Notes on designing a small binder against a Tfx-family DNA-binding protein

The target in these notes was a DNA-binding protein of the Tfx family from Methanoregula; the sequence used may be one domain of it. The binder was a minibinder of 69 residues, altered by one or two mutations at a time, each mutant being judged against the best design so far, called the reference.

Target sequence: MLKKNSILTNRQKEVLRYRRDGLAQWQVAQILNVSESAISVVERAAKKNIRLAKKTLDAFYTMDARFFCTIKEGANLFEAIVMIADEANKAGFTITADPVELVRQLRTENPECINDQAVRGYIKVFIRDNGQVYFECFYE

Starting binder sequence: NELEKKEERLQKIFYEYVEEVGDANSEEIKVMLNKVKYFRKEAKEDGVASKKFLKFIDLFIDSLEKKLQ

Predicted structure:
């Protein structure tokens, strides 16, 4: 008996493959005989699973990361990036990603903690010795 | 108040720029850099942007200039 060793469901994989092939969600919905909204839900869940898997691996492989600061609820993302840059400069660290990329990274990697460009819950910021930044998102 | 509204509108523009910069070619980056410098000058003169937001704009300008080198 074969067991799967991935957190992606078969439906999630199927939807992602069609989307990678260039089909719009409504086209996938027609192929699978479901609503477009059902495809949207499945795709969001799939992308969430992929993101969580990446963050799990990051947490495991970042043993040299140091807790750096916390971005509190309600914080504006631009001001948060400035705070990170200021603290890195004071500590003598060089962050490898530029500030624009950090905004994108924060938004794309932590959608559960971002609501309308502001932090919901809180975000812990860690910096590795090589200057790479890692985020841990805490939300309800 | 009016200053908070103006800052919010300017911030929305910069969130759009953040999304656009990833796919921008050199000419598009040059145009964006000029616009960002213009916004930085006006925001400072009008007192519209917080100190931290002005600093983020400075970081953004530095990022764009590096991409053109």
């Amino acid at each position: 008996m074969l067991k799967k060793n991935s957190i992606l469901t078969n439906r999630q994989k199927e939807v992602l493959r069609y989307r990678r092939d260039g089909l719009a969600q409504w086209q996938v919905a027609q192929i699978l005989n479901v609503s477009e909204s059902a495809i949207s839900v499945v795709e969001r869940a799939a992308k969430k699973n992929i993101r969580l898997a990446k963050k799990t691996l990051d947490a495991f492989y970042t043993m040299d990361a140091r807790f750096f600061c916390t971005i509190k609820e309600g914080a504006n993302l631009f001001e948060a990036i400035v705070m990170i840059a200021d603290e890195a400069n004071k500590a003598g660290f060089t962050i490898t990603a530029d500030p624009v990329e950090l905004v994108r990274q924060l938004r794309t990697e932590n959608p559960e903690c971002i609501n309308d460009q502001a932090v919901r819950g809180y975000i812990k910021v860690f910096i590795r010795d090589n200057g790479q930044v890692y985020f841990e998102c805490f939300y309800e | 108040n009016e200053l908070e509204k103006k800052e919010e509108r300017l911030q929305k523009i910069f969130y759009e720029y953040v999304e656009e910069v990833g796919d921008a070619n050199s000419e598009e980056i040059k145009v964006m850099l000029n616009k960002v410098k213009y916004f930085r000058k006006e925001a400072k003169e009008d007192g519209v942007a917080s100190k931290k937001f002005l600093k983020f704009i400075d970081l953004f300008i530095d990022s764009l200039e590096k991409k053109l080198q």

The structures and the outcomes were all computed, not measured, so real experiments might show different effects on binding.

The starting binder met the target through its first and third helices. On helix 1, Gln11, Phe14 and Tyr15 lay against target Phe78, Tyr15 also reached target Leu77 and Gln117, Val18 sat against target Val100, Val103 and Arg104, and Glu19 formed a salt bridge with target Arg107. On helix 3, Lys52 rested on target Glu79, Phe53 and Phe56 covered target Phe78, Lys55 paired with target Asp86, Leu59 met target Pro99, and Phe60 met target Val100. Near the end of that helix, Ser63 and Lys67 faced target Asp98. The site was thus a greasy patch ringed by charge.

The first mutant carried two mutations, serine 63 to threonine and lysine 67 to glutamate. Ser63 had hydrogen-bonded to target Asp98, and Lys67 had formed salt bridges with target Asp98 and Glu101. Predicted outcome: a large loss of affinity. The model gave no trustworthy placement, so there were no new contacts to read. Glutamate would probably have been repelled by the two target acids, though the pair cannot be separated. The reference stayed as it was.

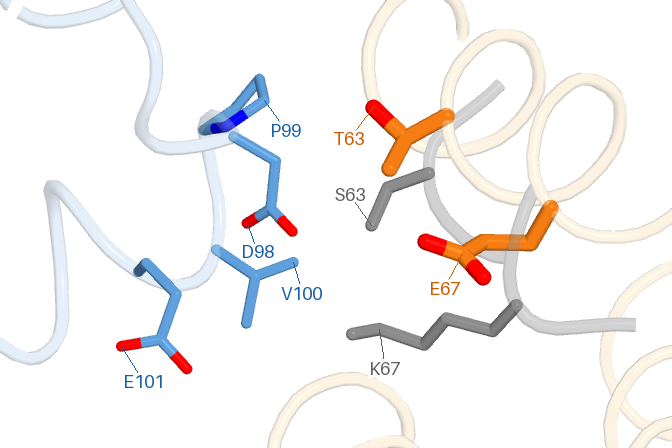
Close-up of serine 63 to threonine and lysine 67 to glutamate, old side chains gray and new ones orange, with target Asp98, Pro99, Val100 and Glu101 in blue. In every panel, a dashed line is a polar contact in that particular model; only those that persist from model to model count as bonds in the text.

The next mutant had serine 63 to asparagine alone, at the same hydrogen bond to target Asp98. In its predicted standing against the reference, it underperformed by a wide margin. Again the model settled on no reliable pose, and the contacts offered no explanation. The starting design remained the reference.

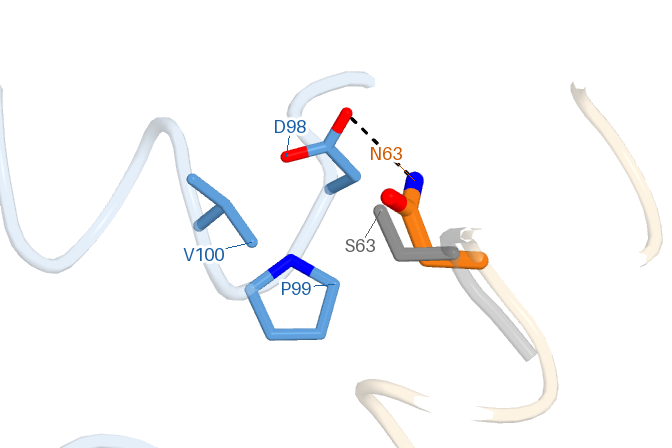
Close-up of serine 63 to asparagine, with target Asp98, Pro99 and Val100.

Lysine 52 to tyrosine came next. Lys52 lay along target Glu79 on helix 3. Binding-wise, the mutant was predicted to be improved. Tyr52 rested on the same target Glu79, so the contacts did little to explain the gain. This mutant became the reference, with Tyr52 carried forward.

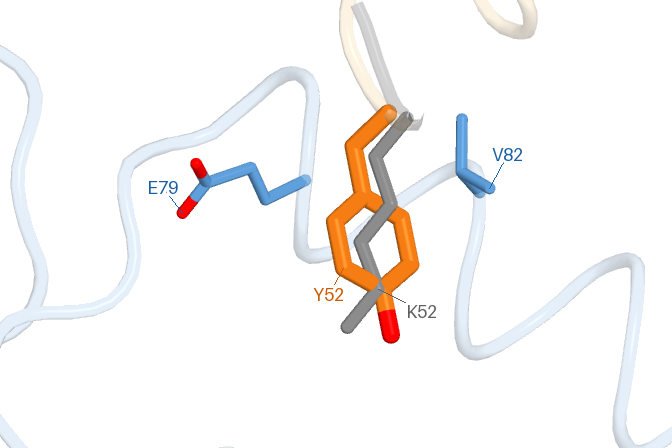
Close-up of lysine 52 to tyrosine, with target Glu79 and Val82.

The following mutant combined tyrosine 15 to aspartate with valine 21 to serine. Tyr15 had covered target Leu77, Phe78 and Gln117, and Val21 had touched target Val100. Predicted outcome: a loss of affinity. The binder shifted on the target. Asp15 gained a salt bridge with target Arg107, but Ser21 made only slight contact with target Arg104, and Val18 lost target Val100 and Val103. The new salt bridge probably did not repay the lost greasy contact. The reference was kept.

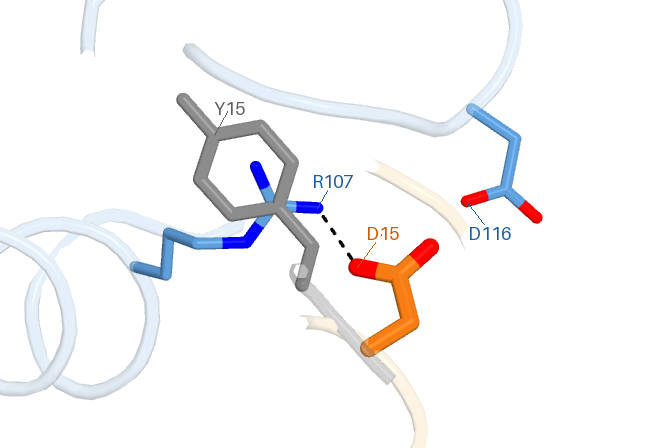
Close-up of tyrosine 15 to aspartate, the old binder laid onto the new pose, with target Arg107 and Asp116.

Another double mutant had tyrosine 15 to glutamine and phenylalanine 53 to valine. Tyr15 made the contacts just described, and Phe53 lay on target Phe78. Against the reference, the mutant was predicted to underperform badly. The pose shifted again: Gln15 hydrogen-bonded to target Arg107, while Val53 only brushed target Asn76. Smaller or more polar side chains probably covered the greasy patch less well, but neither mutation could be blamed alone. The reference did not change.

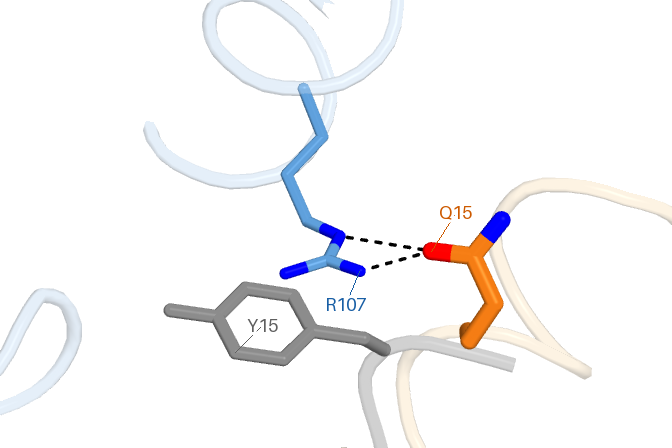
Close-up of tyrosine 15 to glutamine, the old binder laid onto the new pose, with target Arg107.

Serine 50 to alanine was then paired with lysine 67 to tryptophan. Ser50, in a loop, had no lasting contact with the target; Lys67 held a salt bridge with target Asp98. Binding-wise, the mutant was predicted to be strongly impaired. No dependable pose emerged. Tryptophan cannot supply lysine's positive charge, a plausible but unproven cause given the second mutation. The reference stood.

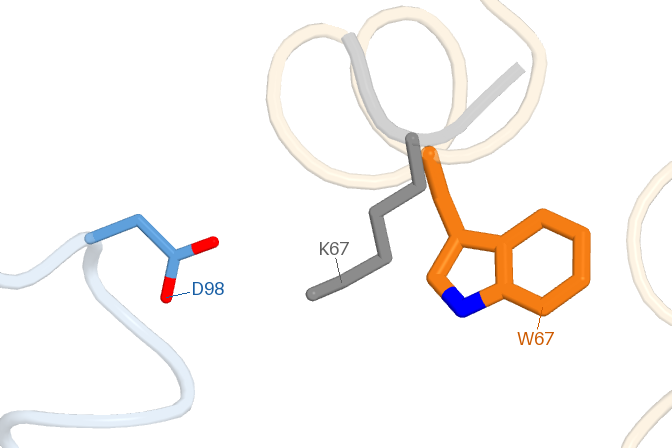
Close-up of lysine 67 to tryptophan, with target Asp98.

Tyrosine 15 to alanine removed most of the side chain that covered target Leu77, Phe78 and Gln117. Predicted outcome: no real change in affinity. Ala15 kept only light contact with target Phe78, Arg107 and Gln117. Elsewhere, Ser50 gained a hydrogen bond to target Glu79 and Tyr52 reached target Met83, while Lys67 lost its salt bridge. These gains may have offset the losses. Tyr15 stayed in the reference.

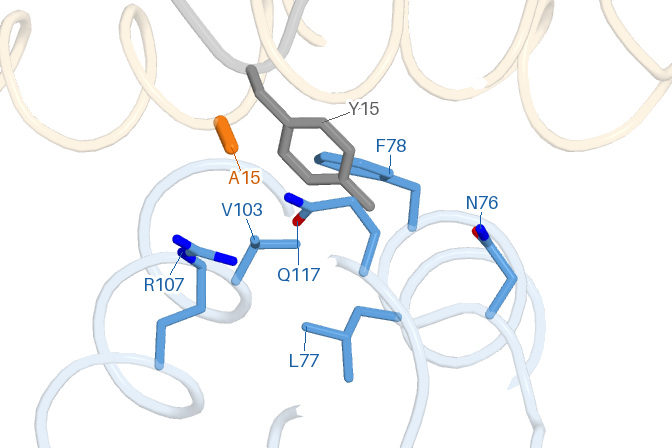
Close-up of tyrosine 15 to alanine, with target Asn76, Leu77, Phe78, Val103, Arg107 and Gln117.

Tyrosine 15 to aspartate was also tried by itself, replacing the same contacts with target Leu77, Phe78 and Gln117. In its predicted standing, the mutant fell far below the reference. Asp15 found no stable partner on the target, and the salt bridges of Glu19 with target Arg107 and Lys67 with target Asp98 were lost. Since alanine had been tolerated, the negative charge was the likelier problem, more than the missing ring. The reference was unchanged.

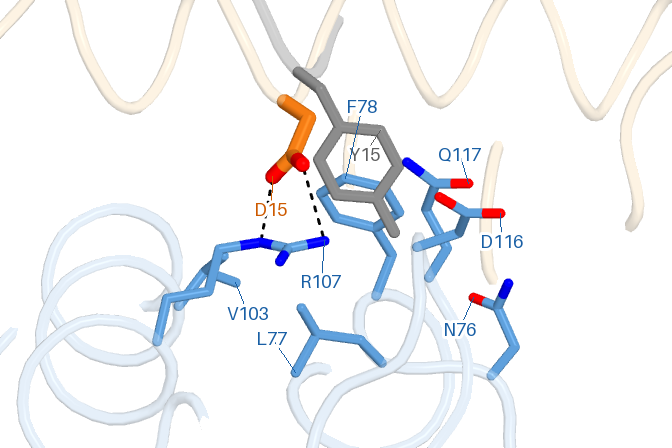
Close-up of tyrosine 15 to aspartate, with target Asn76, Leu77, Phe78, Val103, Arg107, Asp116 and Gln117.

A further mutant joined phenylalanine 14 to aspartate with phenylalanine 60 to alanine. Phe14 lay on target Phe78 and Phe60 on target Val100. Binding-wise, the mutant was predicted to be severely impaired. The model could not place it with confidence. Losing two aromatic side chains, one to a charged residue, probably weakened the greasy contact, but the shares are unknown. The reference held.

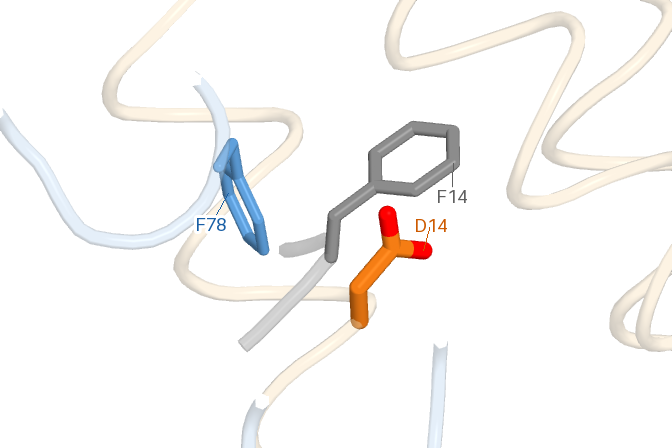
Close-up of phenylalanine 14 to aspartate, laid onto the earlier design's pose, with target Phe78.

Glutamine 11 to tyrosine was combined with leucine 59 to histidine. Gln11 had hydrogen-bonded to target Asn76 and touched target Phe78; Leu59 sat on target Pro99. Predicted outcome: a gain of affinity. Tyr11 spread over target Asn76, Leu77, Phe78, Asp116, Gln117 and Ala118, and its side chain hydrogen-bonded to the backbone of target Asn115. His59 stayed on target Pro99. Tyr15 moved toward target Ile114, Asn115 and Asp116. The broad aromatic contact of Tyr11 probably helped, though histidine's share was not isolated. Both mutations entered the new reference.

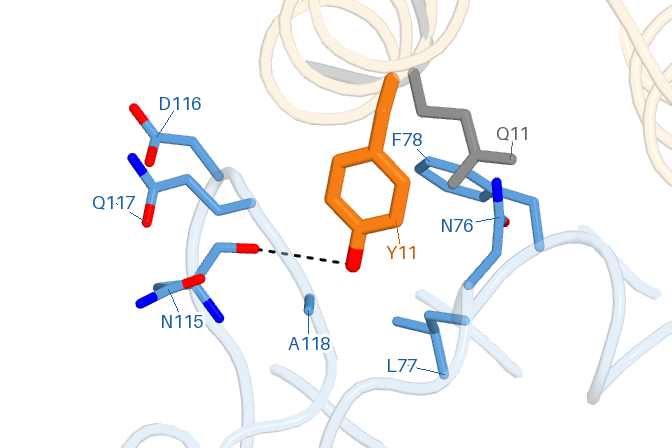
Close-up of glutamine 11 to tyrosine, the old binder laid onto the new pose, with target Asn76, Leu77, Phe78, Asn115, Asp116, Gln117 and Ala118.

Tyrosine 52 to arginine followed. Tyr52 now lay on target Glu79, Val82 and Met83. Against the reference, the mutant was predicted to underperform. Arg52 touched the same three target residues, while Tyr11 lost target Asp116 and Ala118 and Tyr15 returned to target Gln117. The contacts gave no clear reason. Tyr52 stayed.

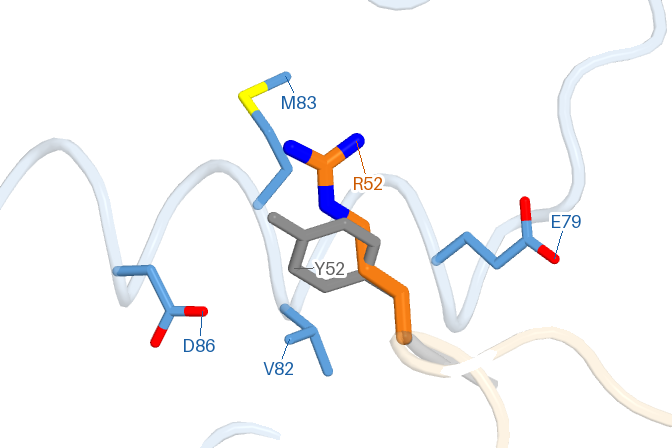
Close-up of tyrosine 52 to arginine, with target Glu79, Val82, Met83 and Asp86.

The next pair was tyrosine 15 to aspartate with serine 63 to asparagine. Tyr15 lay along target Arg107, Ile114, Asn115 and Asp116, its backbone hydrogen-bonding to target Arg107; Ser63 now only grazed target Val100. Binding-wise, the mutant was predicted to be impaired. Asp15 made a salt bridge with target Arg107, and Asn63 hydrogen-bonded to target Asp98, but Tyr11 lost target Asn76, Leu77 and Ala118. That lost coverage probably outweighed the polar gains. The reference was retained.

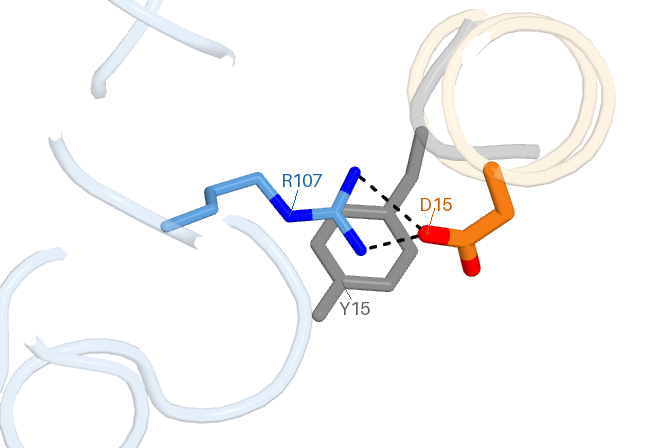
Close-up of tyrosine 15 to aspartate, the old binder laid onto the new pose, with target Arg107.

Lysine 12 to phenylalanine was joined to tyrosine 15 to tryptophan. Lys12 rested on target Asp116, and Tyr15 made the contacts just listed. Predicted outcome: a loss of affinity. Trp15 covered target Leu77, Phe78, Val103 and Gln117 as well as Arg107 and Ile114, and Phe12 moved to target Gln117, but Tyr11 let go of target Leu77 and Asp116. The larger rings may have crowded out Tyr11. The reference did not move.

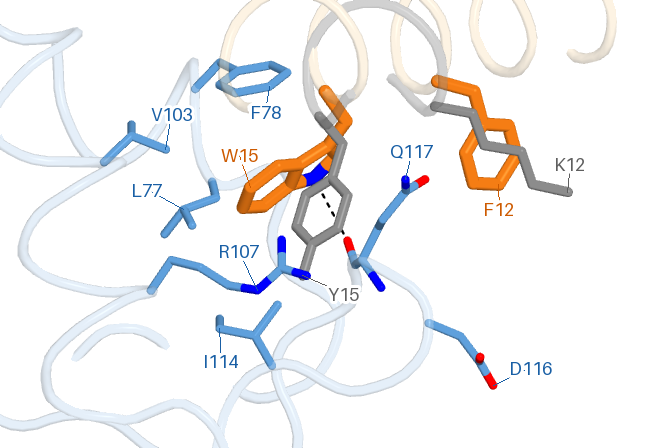
Close-up of tyrosine 15 to tryptophan and lysine 12 to phenylalanine, with target Leu77, Phe78, Val103, Arg107, Ile114, Asp116 and Gln117.

Lysine 12 to asparagine tested that position alone, again at target Asp116. In its predicted standing, the mutant came out far below the reference. Asn12 hydrogen-bonded to target Gln117, and Tyr11 lost target Leu77 and Phe78. Asparagine carries no positive charge to suit target Asp116, which probably contributed. Lys12 was kept.

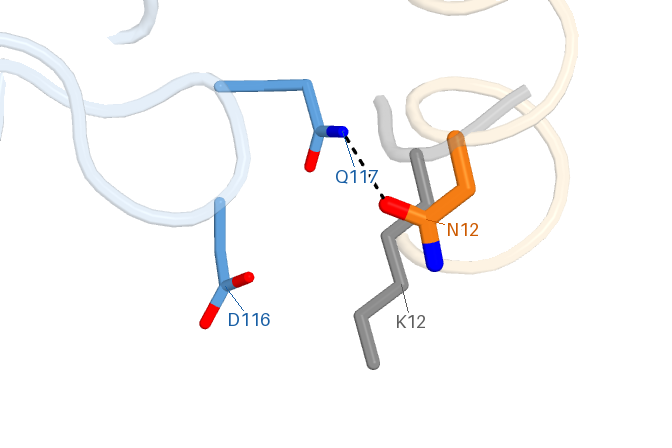
Close-up of lysine 12 to asparagine, with target Asp116 and Gln117.

Tyrosine 52 to arginine was then paired with serine 63 to asparagine. Tyr52 lay on target Glu79, Val82 and Met83; Ser63 had its slight contact with target Val100. Binding-wise, the mutant was predicted to be improved. Arg52 kept all three contacts, and Asn63 hydrogen-bonded to target Asp98 while resting on target Val100. Because arginine 52 alone had been predicted to do worse, the asparagine probably made the difference in this pairing. Both mutations joined the reference.

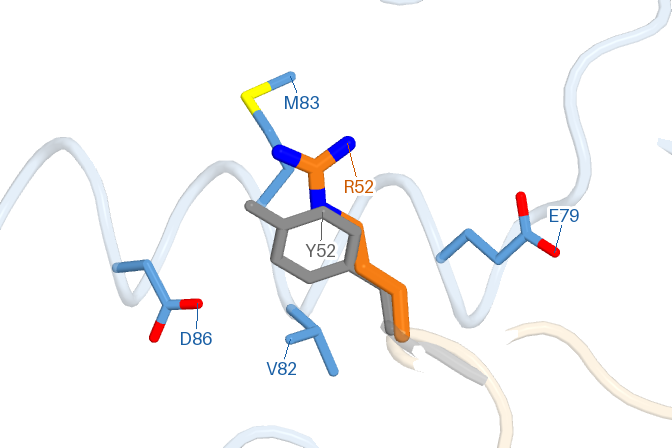
Close-up of tyrosine 52 to arginine, with target Glu79, Val82, Met83 and Asp86.

Glutamate 7 to arginine was combined with phenylalanine 60 to leucine. Glu7 sat near target Glu79, two negative charges close together, and Phe60 lay on target Val100. Predicted outcome: a large loss of affinity. Arg7 formed no lasting contact, Leu60 still met target Val100, and contacts of Tyr11 and Lys12 were lost. Removing the like charge did not rescue the mutant, and the contacts did not show which mutation did the harm. The reference stood.

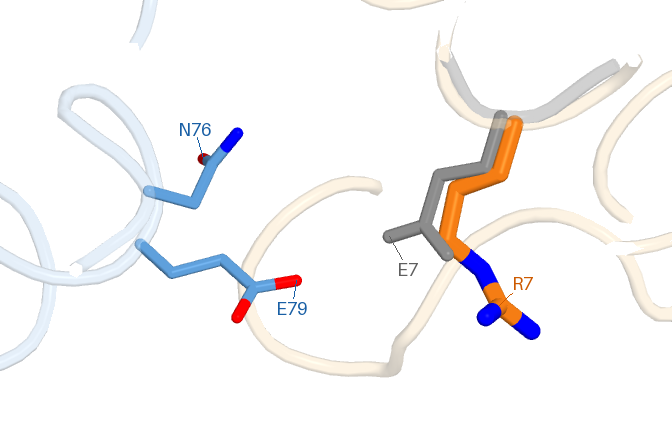
Close-up of glutamate 7 to arginine, with target Asn76 and Glu79.

The best design overall was therefore the one with Tyr11, Arg52, His59 and Asn63, predicted to bind far better than the starting binder.

Final binder sequence: NELEKKEERLYKIFYEYVEEVGDANSEEIKVMLNKVKYFRKEAKEDGVASKRFLKFIDHFIDNLEKKLQ

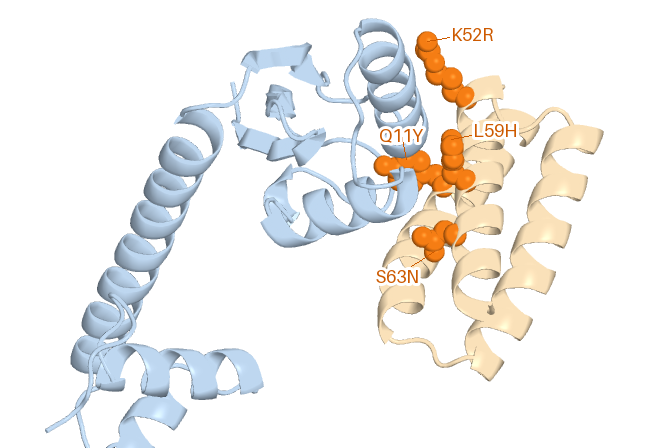
The whole final complex, target pale blue and binder pale orange, with the side chains that differ from the start as orange spheres.

What did this target want from a binder? The predictions favored a broad aromatic side chain at 11, over target Phe78 and the loop around Gln117, although tyrosine arrived together with histidine 59. They favored lysine at 12, beside target Asp116. At 15 they favored an uncharged residue: tyrosine stayed, alanine did equally well in one setting, and aspartate lost every time, even with a salt bridge to target Arg107. Phenylalanine at 14, 53 and 60 looked worth keeping against target Phe78 and Val100, but those positions were changed only in pairs.

Positions 52 and 63 depended on their surroundings. Tyrosine 52 beat lysine, and arginine 52 paid off only alongside asparagine 63. That asparagine failed in the starting binder, where serine already held target Asp98, and helped later, when serine had lost that bond. At 67, glutamate and tryptophan both appeared in losing pairs, so lysine was the safer choice. Glu19 and Lys55, facing target Arg107 and Asp86, were never varied, but their opposite charges suited their partners. Above all, the predictions advised against negative charge on the greasy patch, and against trading broad contact for a single polar bond.